The target was the CdiI immunity protein domain-containing protein of Patella caerulea.

Target sequence: MCDDMTKHFMLNCIKLFKERDSLYENILNEIDINLFNDLRNSDEDILIETLLGSRTDLMRPDQISAAEWTSFMCLVSKGLSEMWTHARDELFN

Starting nanobody, numbered sequentially along its chain: QVQLQESGGGLVQAGGSLRLSCAAAGRTSSTYAVGWFRQAPGKEREFVGTMYWSTGDTYYADSVKGRFIISRDNAKNTVYLQMNSLKPEDTAVYYCAATTSGPFSRLFYDYWGQGTQVTVSS

Folding the sequences together gives this model.
């Protein structure tokens, strides 16, 4: 189970809307629409774990090409970094 | 399980103001956010602004920031979009939408109204 701070960062902090929206738009443009819909419809814990790389059920390499997997992980890492930078400015400064 | 109904659209001259309403019914207690989107003919639906349900915090697209204000009447389960200094570019069908879970991102709004037409004449 993800803690409340992790869930707030990943899902609920409205101040991160722009960065989070860009993340999901980039994912939508990168992966198959059916895989995106599976991700969108997943339980919140499963969604968070998939984005953090802790779970591969939805984005298994045998269900997407190696190029798609690599691009997905790159986009998620970049998007999370942008969200974290903004969150640091809002929460710790 | 949230039903949304927009109202208040119409014809207005440039520089004018208009207030849209979004009445929510059903299981509104689980709402995380209510947002406004718009779609002009031949264009993609675009984000206008959103309000986090529990705190009232708002976030706006740059194109409307400072001109549009989202507010809420808790007793009536109604969200408003006050549109000021209207421009012909604001002409579109306006939709309210809600999300009950998942991330606050426009791609995760699951419940949508039917839309209300706003036409801004020069």
């Amino acid at each position: 189970m993800c803690d409340d701070m992790t869930k707030h960062f990943m899902l609920n902090c409205i101040k991160l809307f722009k960065e989070r929206d860009s993340l999901y738009e980039n994912i939508l443009n990168e992966i198959d629409i059916n895989l995106f819909n599976d991700l969108r419809n997943s339980d919140e814990d499963i969604l968070i774990e998939t984005l953090l790389g802790s779970r591969t059920d939805l984005m298994r390499p045998d269900q997407i090409s190696a190029a798609e997997w690599t691009s997905f992980m790159c986009l998620v890492s970049k998007g999370l970094s942008e969200m974290w930078t903004h969150a640091r400015d809002e929460l710790f400064n | 399980q949230v039903q949304l109904q927009e109202s208040g659209g119409g014809l207005v001259q440039a520089g004018g103001s208009l207030r849209l309403s979004c009445a929510a019914a059903g299981r509104t207690s689980s709402t995380y956010a209510v947002g406004w989107f718009r779609q002009a003919p031949g264009k993609e639906r675009e984000f206008v602004g959103t309000m986090y349900w529990s705190t009232g915090d708002t976030y706006y697209a740059d194109s409307v920031k400072g001109r549009f204000i989202i507010s809420r009447d808790n007793a009536k389960n109604t969200v408003y979009l006050q549109m000021n200094s209207l421009k012909p570019e604001d002409t579109a069908v306006y939709y309210c939408a809600a999300t009950t879970s998942g991330p606050f991102s426009r791609l995760f709004y699951d419940y949508w109204g039917q839309g209300t037409q706003v036409t801004v004449s020069s």

All structures and binding effects were predicted from modelled interfaces, not measured.

Round 1 applied S54N+S101N+F108L to the starting binder, the first baseline. Neither serine had a steady contact, while F108 lay against target Y24 and R40. The edited binder was predicted to underperform the baseline. No reliable pose emerged; losing the aromatic ring was a plausible cause, though not separable from the other edits.

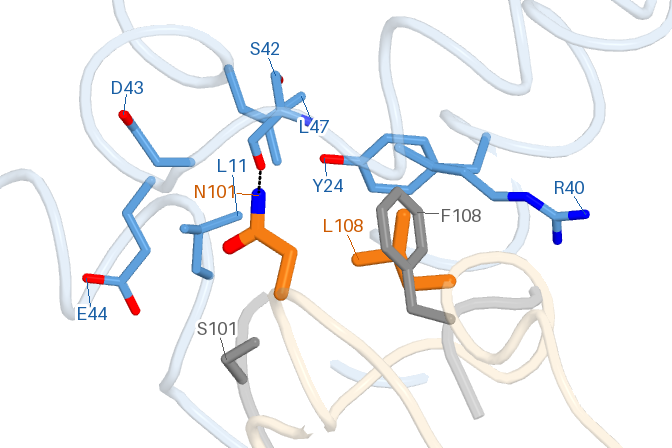
F108L and S101N near target Y24, R40 and E44, with old side chains gray, new ones orange and target residues blue. In every panel, a dashed line is a polar contact in that particular model; a bond that most other predictions lack is treated as absent in the text.

Round 2 tried Y59H+F104N+Y109E. All three original rings touched target F17, Y59 and F104 also met I14, and the F104 backbone hydrogen-bonded to target L11 and R20. Modelled binding deteriorated. The variant could not be placed confidently, but polar replacements probably suited this hydrophobic patch poorly.

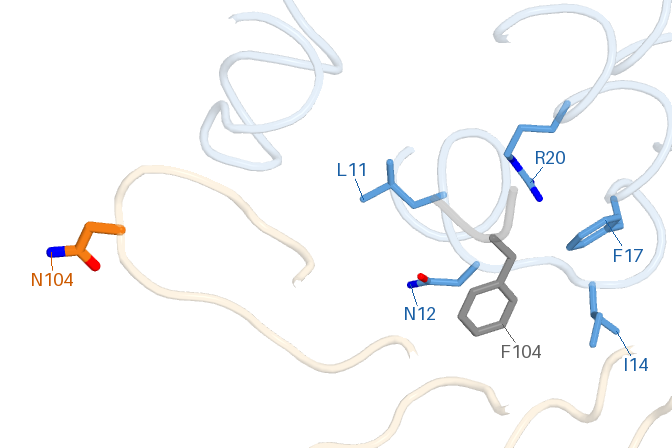
F104N overlaid on the baseline pose, near target L11, I14, F17 and R20.

Round 3 made Y59N+F108W, replacing the rings that met target I14 and F17, and Y24 and R40, respectively. The variant was expected to fall short of the baseline in binding. Without a dependable pose, lost hydrophobic cover at 59 and crowding at 108 both remained possible.

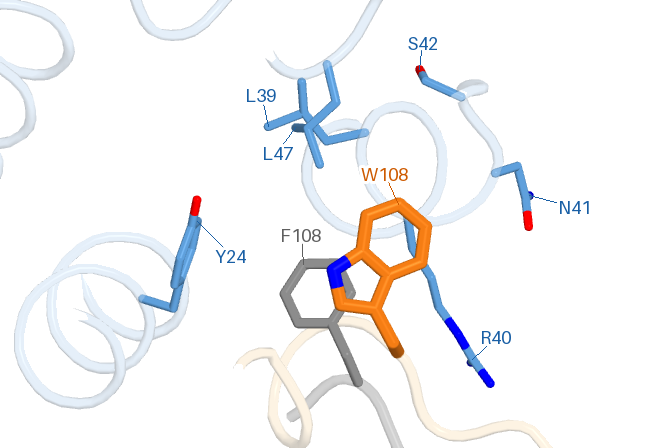
F108W near target Y24, R40 and L47.

Round 4 introduced F104R in CDR3, where phenylalanine had rested against target N12, I14 and F17. Predicted affinity increased, and this became the baseline. R104 touched target L11, hydrogen-bonded to N12 and formed a salt bridge with E44, while binder Y52 gained a hydrogen bond to the N12 backbone. These polar contacts apparently outweighed the lost ring packing and backbone bonds.

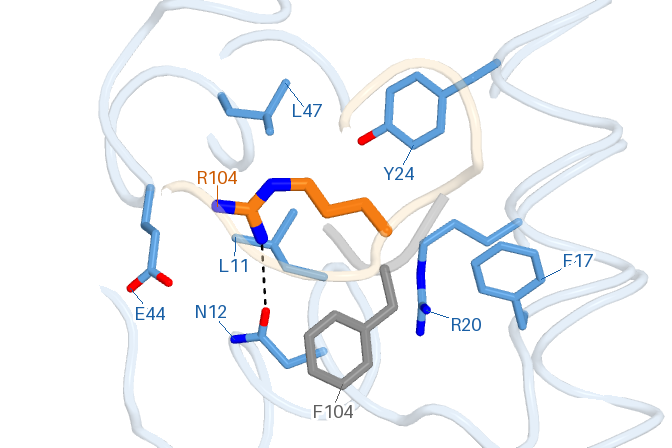
F104R near target L11, N12, F17 and E44.

Round 5 tested Y32R+L107Y. Y32 in CDR1 had only grazed target N12, while L107 in CDR3 lay against Y24, L28 and F36. Computed affinity improved, and both edits were carried forward. R32 paired with target E44, and Y107 kept the leucine's contacts while adding E25. Elsewhere, binder D62 paired with target K18 and R104 lost its bond to N12. Either the added charge or the larger ring could have helped.

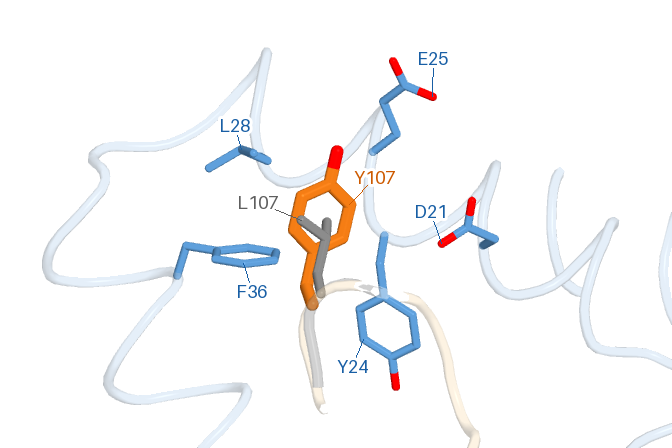
L107Y near target Y24, E25, L28 and F36.

Round 6 combined Y52F+D57S+S105R. In CDR2, Y52 had bonded to the target's N12 backbone and D57 had brushed I14; in CDR3, S105 sat against target D21 and Y24. This binder was predicted to underperform the baseline badly. Its pose was uncertain, but removing the tyrosine hydroxyl or forcing arginine into a serine's space might have been responsible.

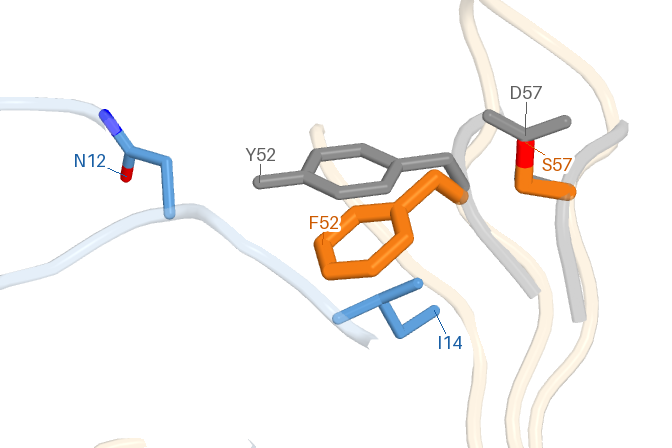
Y52F and D57S overlaid on the baseline pose, near target N12 and I14.

Round 7 made the reversion R104F, removing the arginine that touched target L11 and paired with E44. Binding deteriorated in the model. Phenylalanine regained backbone bonds to target L11 and R20 and packing against N12 and F17, but could not form the salt bridge. As in round 4, this suggested that positive charge suited the site.

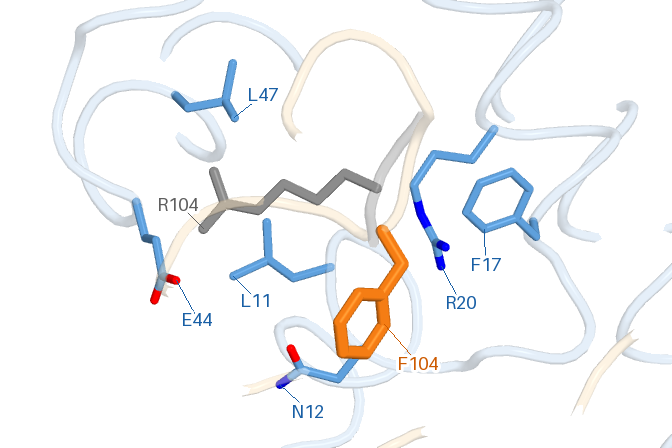
R104F near target L11, N12, F17 and E44.

Round 8 tried R104E+F108Y. R104 had paired with target E44, and F108 lay against Y24, R40 and L47. The variant was expected to fall far short of the baseline. No trustworthy pose resulted. Repulsion between the new glutamate and target E44 was a reasonable inference, although the hydroxyl at 108 may also have mattered.

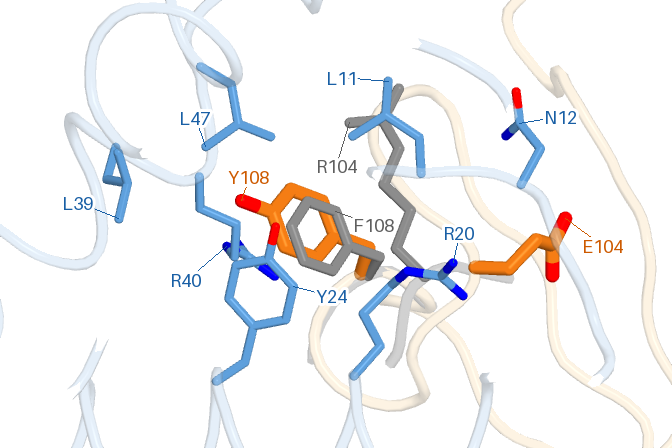
R104E and F108Y near target L11, R20, Y24 and R40.

Round 9 applied Y52S+Y107D+F108Y. Y52 had contacted target N12 and I14, Y107 had covered Y24, E25, L28 and F36, and F108 had met Y24, R40 and L47. Predicted affinity decreased sharply. The new contacts could not be established, but two rings were gone, and aspartate probably fitted poorly on a largely hydrophobic surface beside target E25.

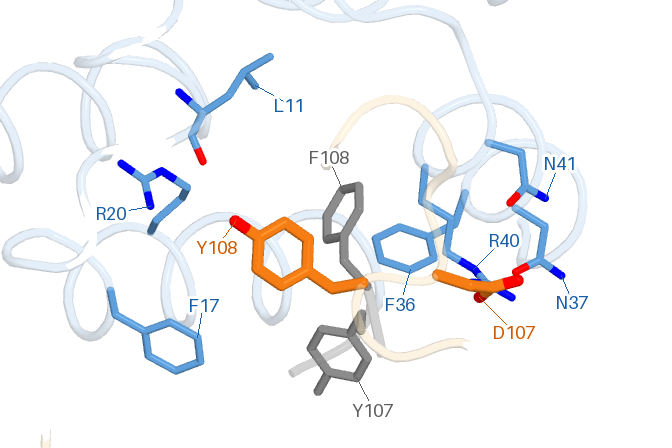
Y107D and F108Y overlaid on the baseline pose, near target F36 and R40.

Round 10 tested Y52F+Y59L+Y109L, replacing tyrosines that together touched target N12, I14, K15 and F17. Computed affinity worsened greatly. No reliable pose was found. Hydrophobic character alone seemed insufficient here, perhaps because leucine lacks a flat ring face and phenylalanine cannot make the hydrogen bond that Y52 had supplied.

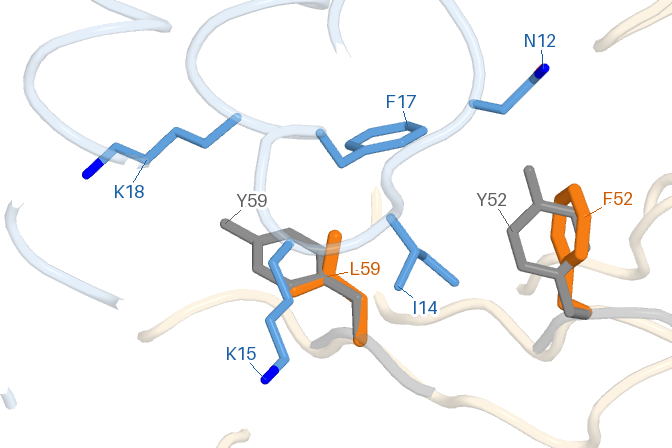
Y59L and Y52F overlaid on the baseline pose, near target N12, I14 and F17.

Round 11 made R32I, removing the CDR1 arginine paired with target E44. This binder was predicted to perform about like the baseline, which stayed in place. I32 made no steady contact. That salt bridge therefore looked dispensable, pointing to L107Y as the likelier source of the gain in round 5.

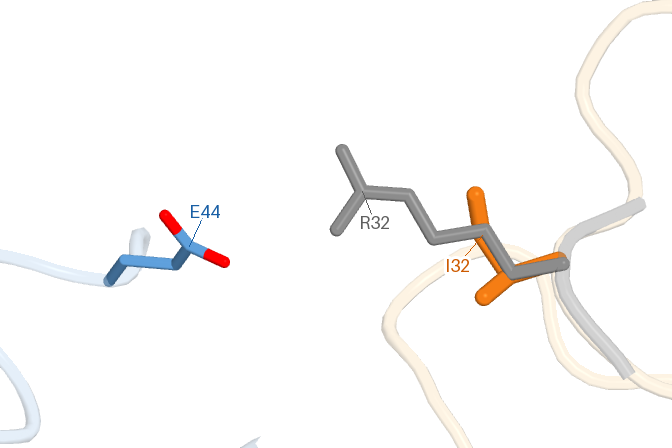
R32I near target E44.

Round 12 combined Y52P+T58S+S101Y. Y52 had bonded to target N12 and rested on I14, while T58 and S101 only skimmed I14 and N12, respectively. Modelled binding deteriorated severely. With the pose unresolved, possible causes included proline distorting CDR2, loss of the Y52 contacts, and added bulk at 101.

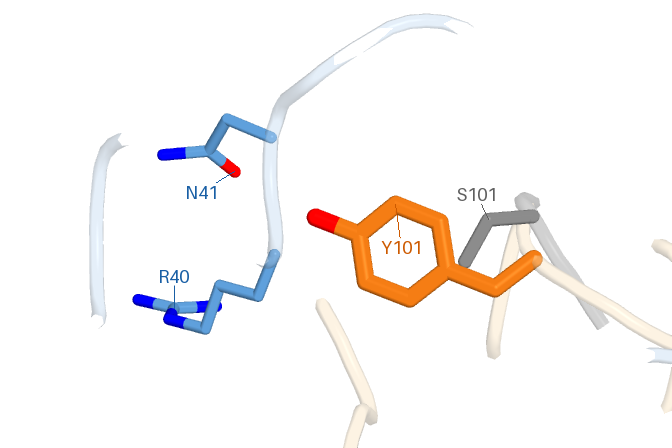
S101Y overlaid on the baseline pose, near target R40 and N41.

Round 13 introduced R106D+F108M. R106 had formed salt bridges with target D21 and E25, and F108 had touched Y24, R40 and L47. The variant was expected to bind far more weakly than the baseline. It had no dependable pose. Aspartate facing two acidic residues was probably repelled, though the missing ring at 108 could have contributed.

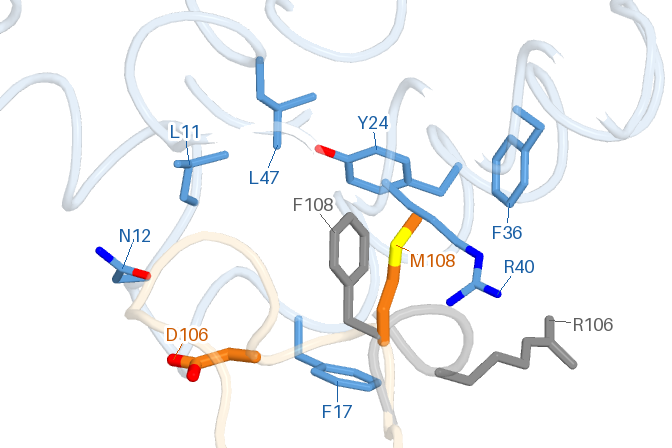
F108M and R106D overlaid on the baseline pose, with target Y24, R40 and L47.

Round 14 tried P103F, where the CDR3 proline had lain against target I14 and F17. Predicted affinity decreased steeply. No confident placement showed why; a large ring may simply not have fitted at this point in the loop.

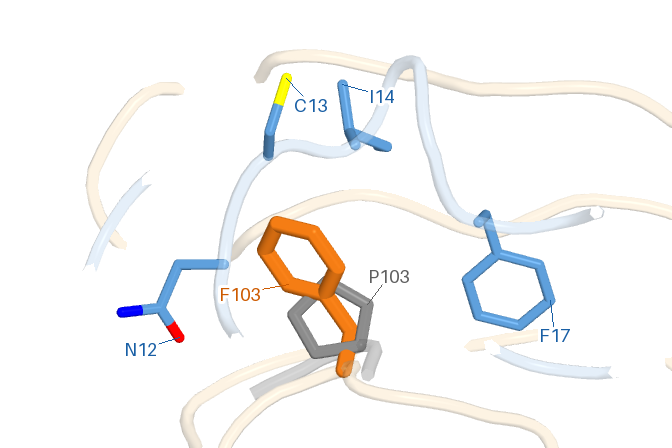
P103F near target N12, I14 and F17.

Round 15 applied G102N+P103V+Y109F. G102 had lacked a steady contact, P103 had touched target I14 and F17, and Y109 had rested on F17. Computed affinity improved, and all three edits entered the baseline. The N102 backbone bonded to target N12, V103 met L11, and F109 only grazed R40. Binder R104 gained a backbone bond to target L11, while Y52 lost its bond to N12 and D62 its pairing with K18. The loop may have settled more favorably, but no single edit could be credited. Proline was evidently not essential, which supported size as the problem in round 14.

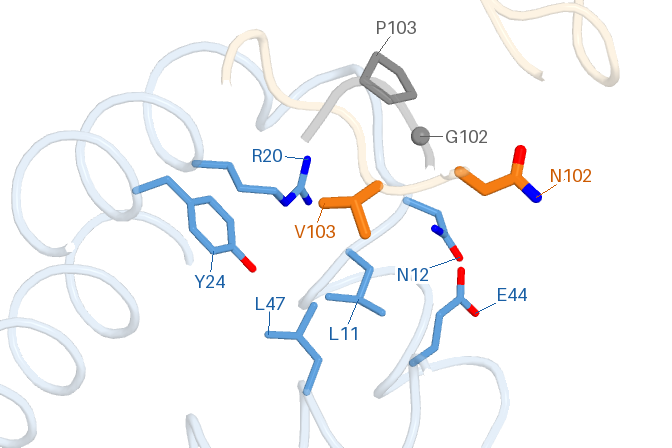
P103V and G102N near target L11 and N12, with the previous binder overlaid on the new pose.

Round 16 tested D57E+Y59L+Y107K. D57 had touched target I14, Y59 had met I14 and F17, and Y107 had spanned D21, Y24, E25, L28 and F36. This binder was predicted to underperform the baseline by a wide margin. The pose shifted: K107 paired with target E25 but gave up the tyrosine's other contacts, L59 kept only F17, and E57 scarcely reached I14. A new salt bridge apparently could not repay so much lost packing.

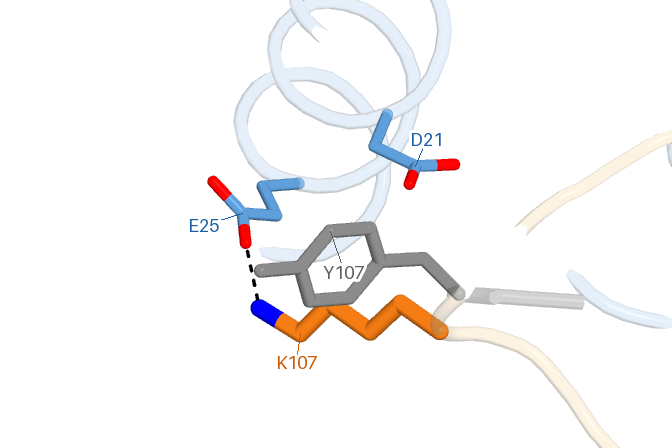
Y107K near target D21 and E25, with the previous binder overlaid on the new pose.

Round 17 made V103L+S105R. V103 had rested against target L11, and S105 had hydrogen-bonded to D21. Binding deteriorated greatly in the model. No reliable pose emerged. Both edits added bulk, so crowding was plausible and consistent with rounds 6 and 14, although S105R was never tested alone.

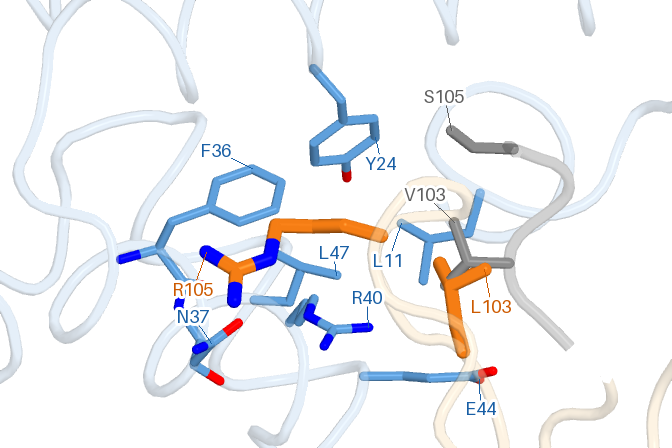
V103L and S105R overlaid on the baseline pose, with target L11, Y24 and R40.

The best design was the baseline from round 15, carrying Y32R+G102N+P103V+F104R+L107Y+Y109F. It was predicted to bind far better than the start, with moderate confidence in its modelled interface.

Final sequence: QVQLQESGGGLVQAGGSLRLSCAAAGRTSSTRAVGWFRQAPGKEREFVGTMYWSTGDTYYADSVKGRFIISRDNAKNTVYLQMNSLKPEDTAVYYCAATTSNVRSRYFFDYWGQGTQVTVSS

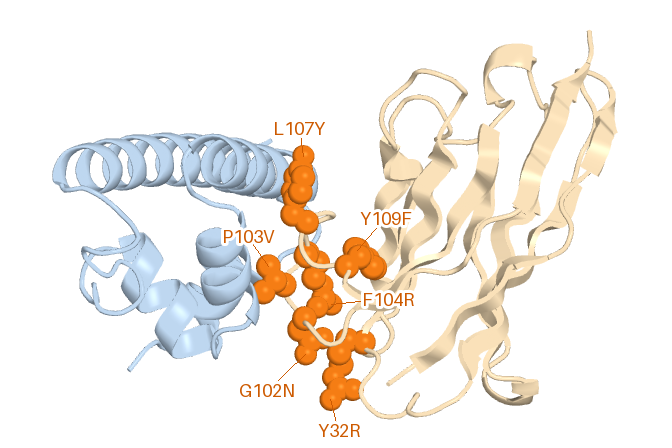
The final complex, with the target pale blue, the binder pale orange and side chains changed from the start as orange spheres.

The predictions favored an interface carried mainly by CDR3. Binder position 104 preferred arginine to phenylalanine in both direct comparisons. Its salt bridge to target E44 was absent from the final model, however, where it made backbone bonds and packed against N12, I14 and F17, so charge may not have been its whole contribution. The favored binder also had Y107 spread over target Y24, L28 and F36, F108 against Y24, R40 and L47, and a positive R106 beside D21. Compact residues suited 103 and 105, and the N102 backbone bonded to target N12. Outside CDR3, binder F47, T50, Y52, D57 and Y59 covered target I14 and F17, while position 32 tolerated losing its charge.

The predictions disfavored a large ring at binder position 103. On the weaker evidence of combined edits, they also argued against bulk at 105, acidic residues at 104, 106 or 107, and replacing the aromatic residues at 52, 59, 107 or 108.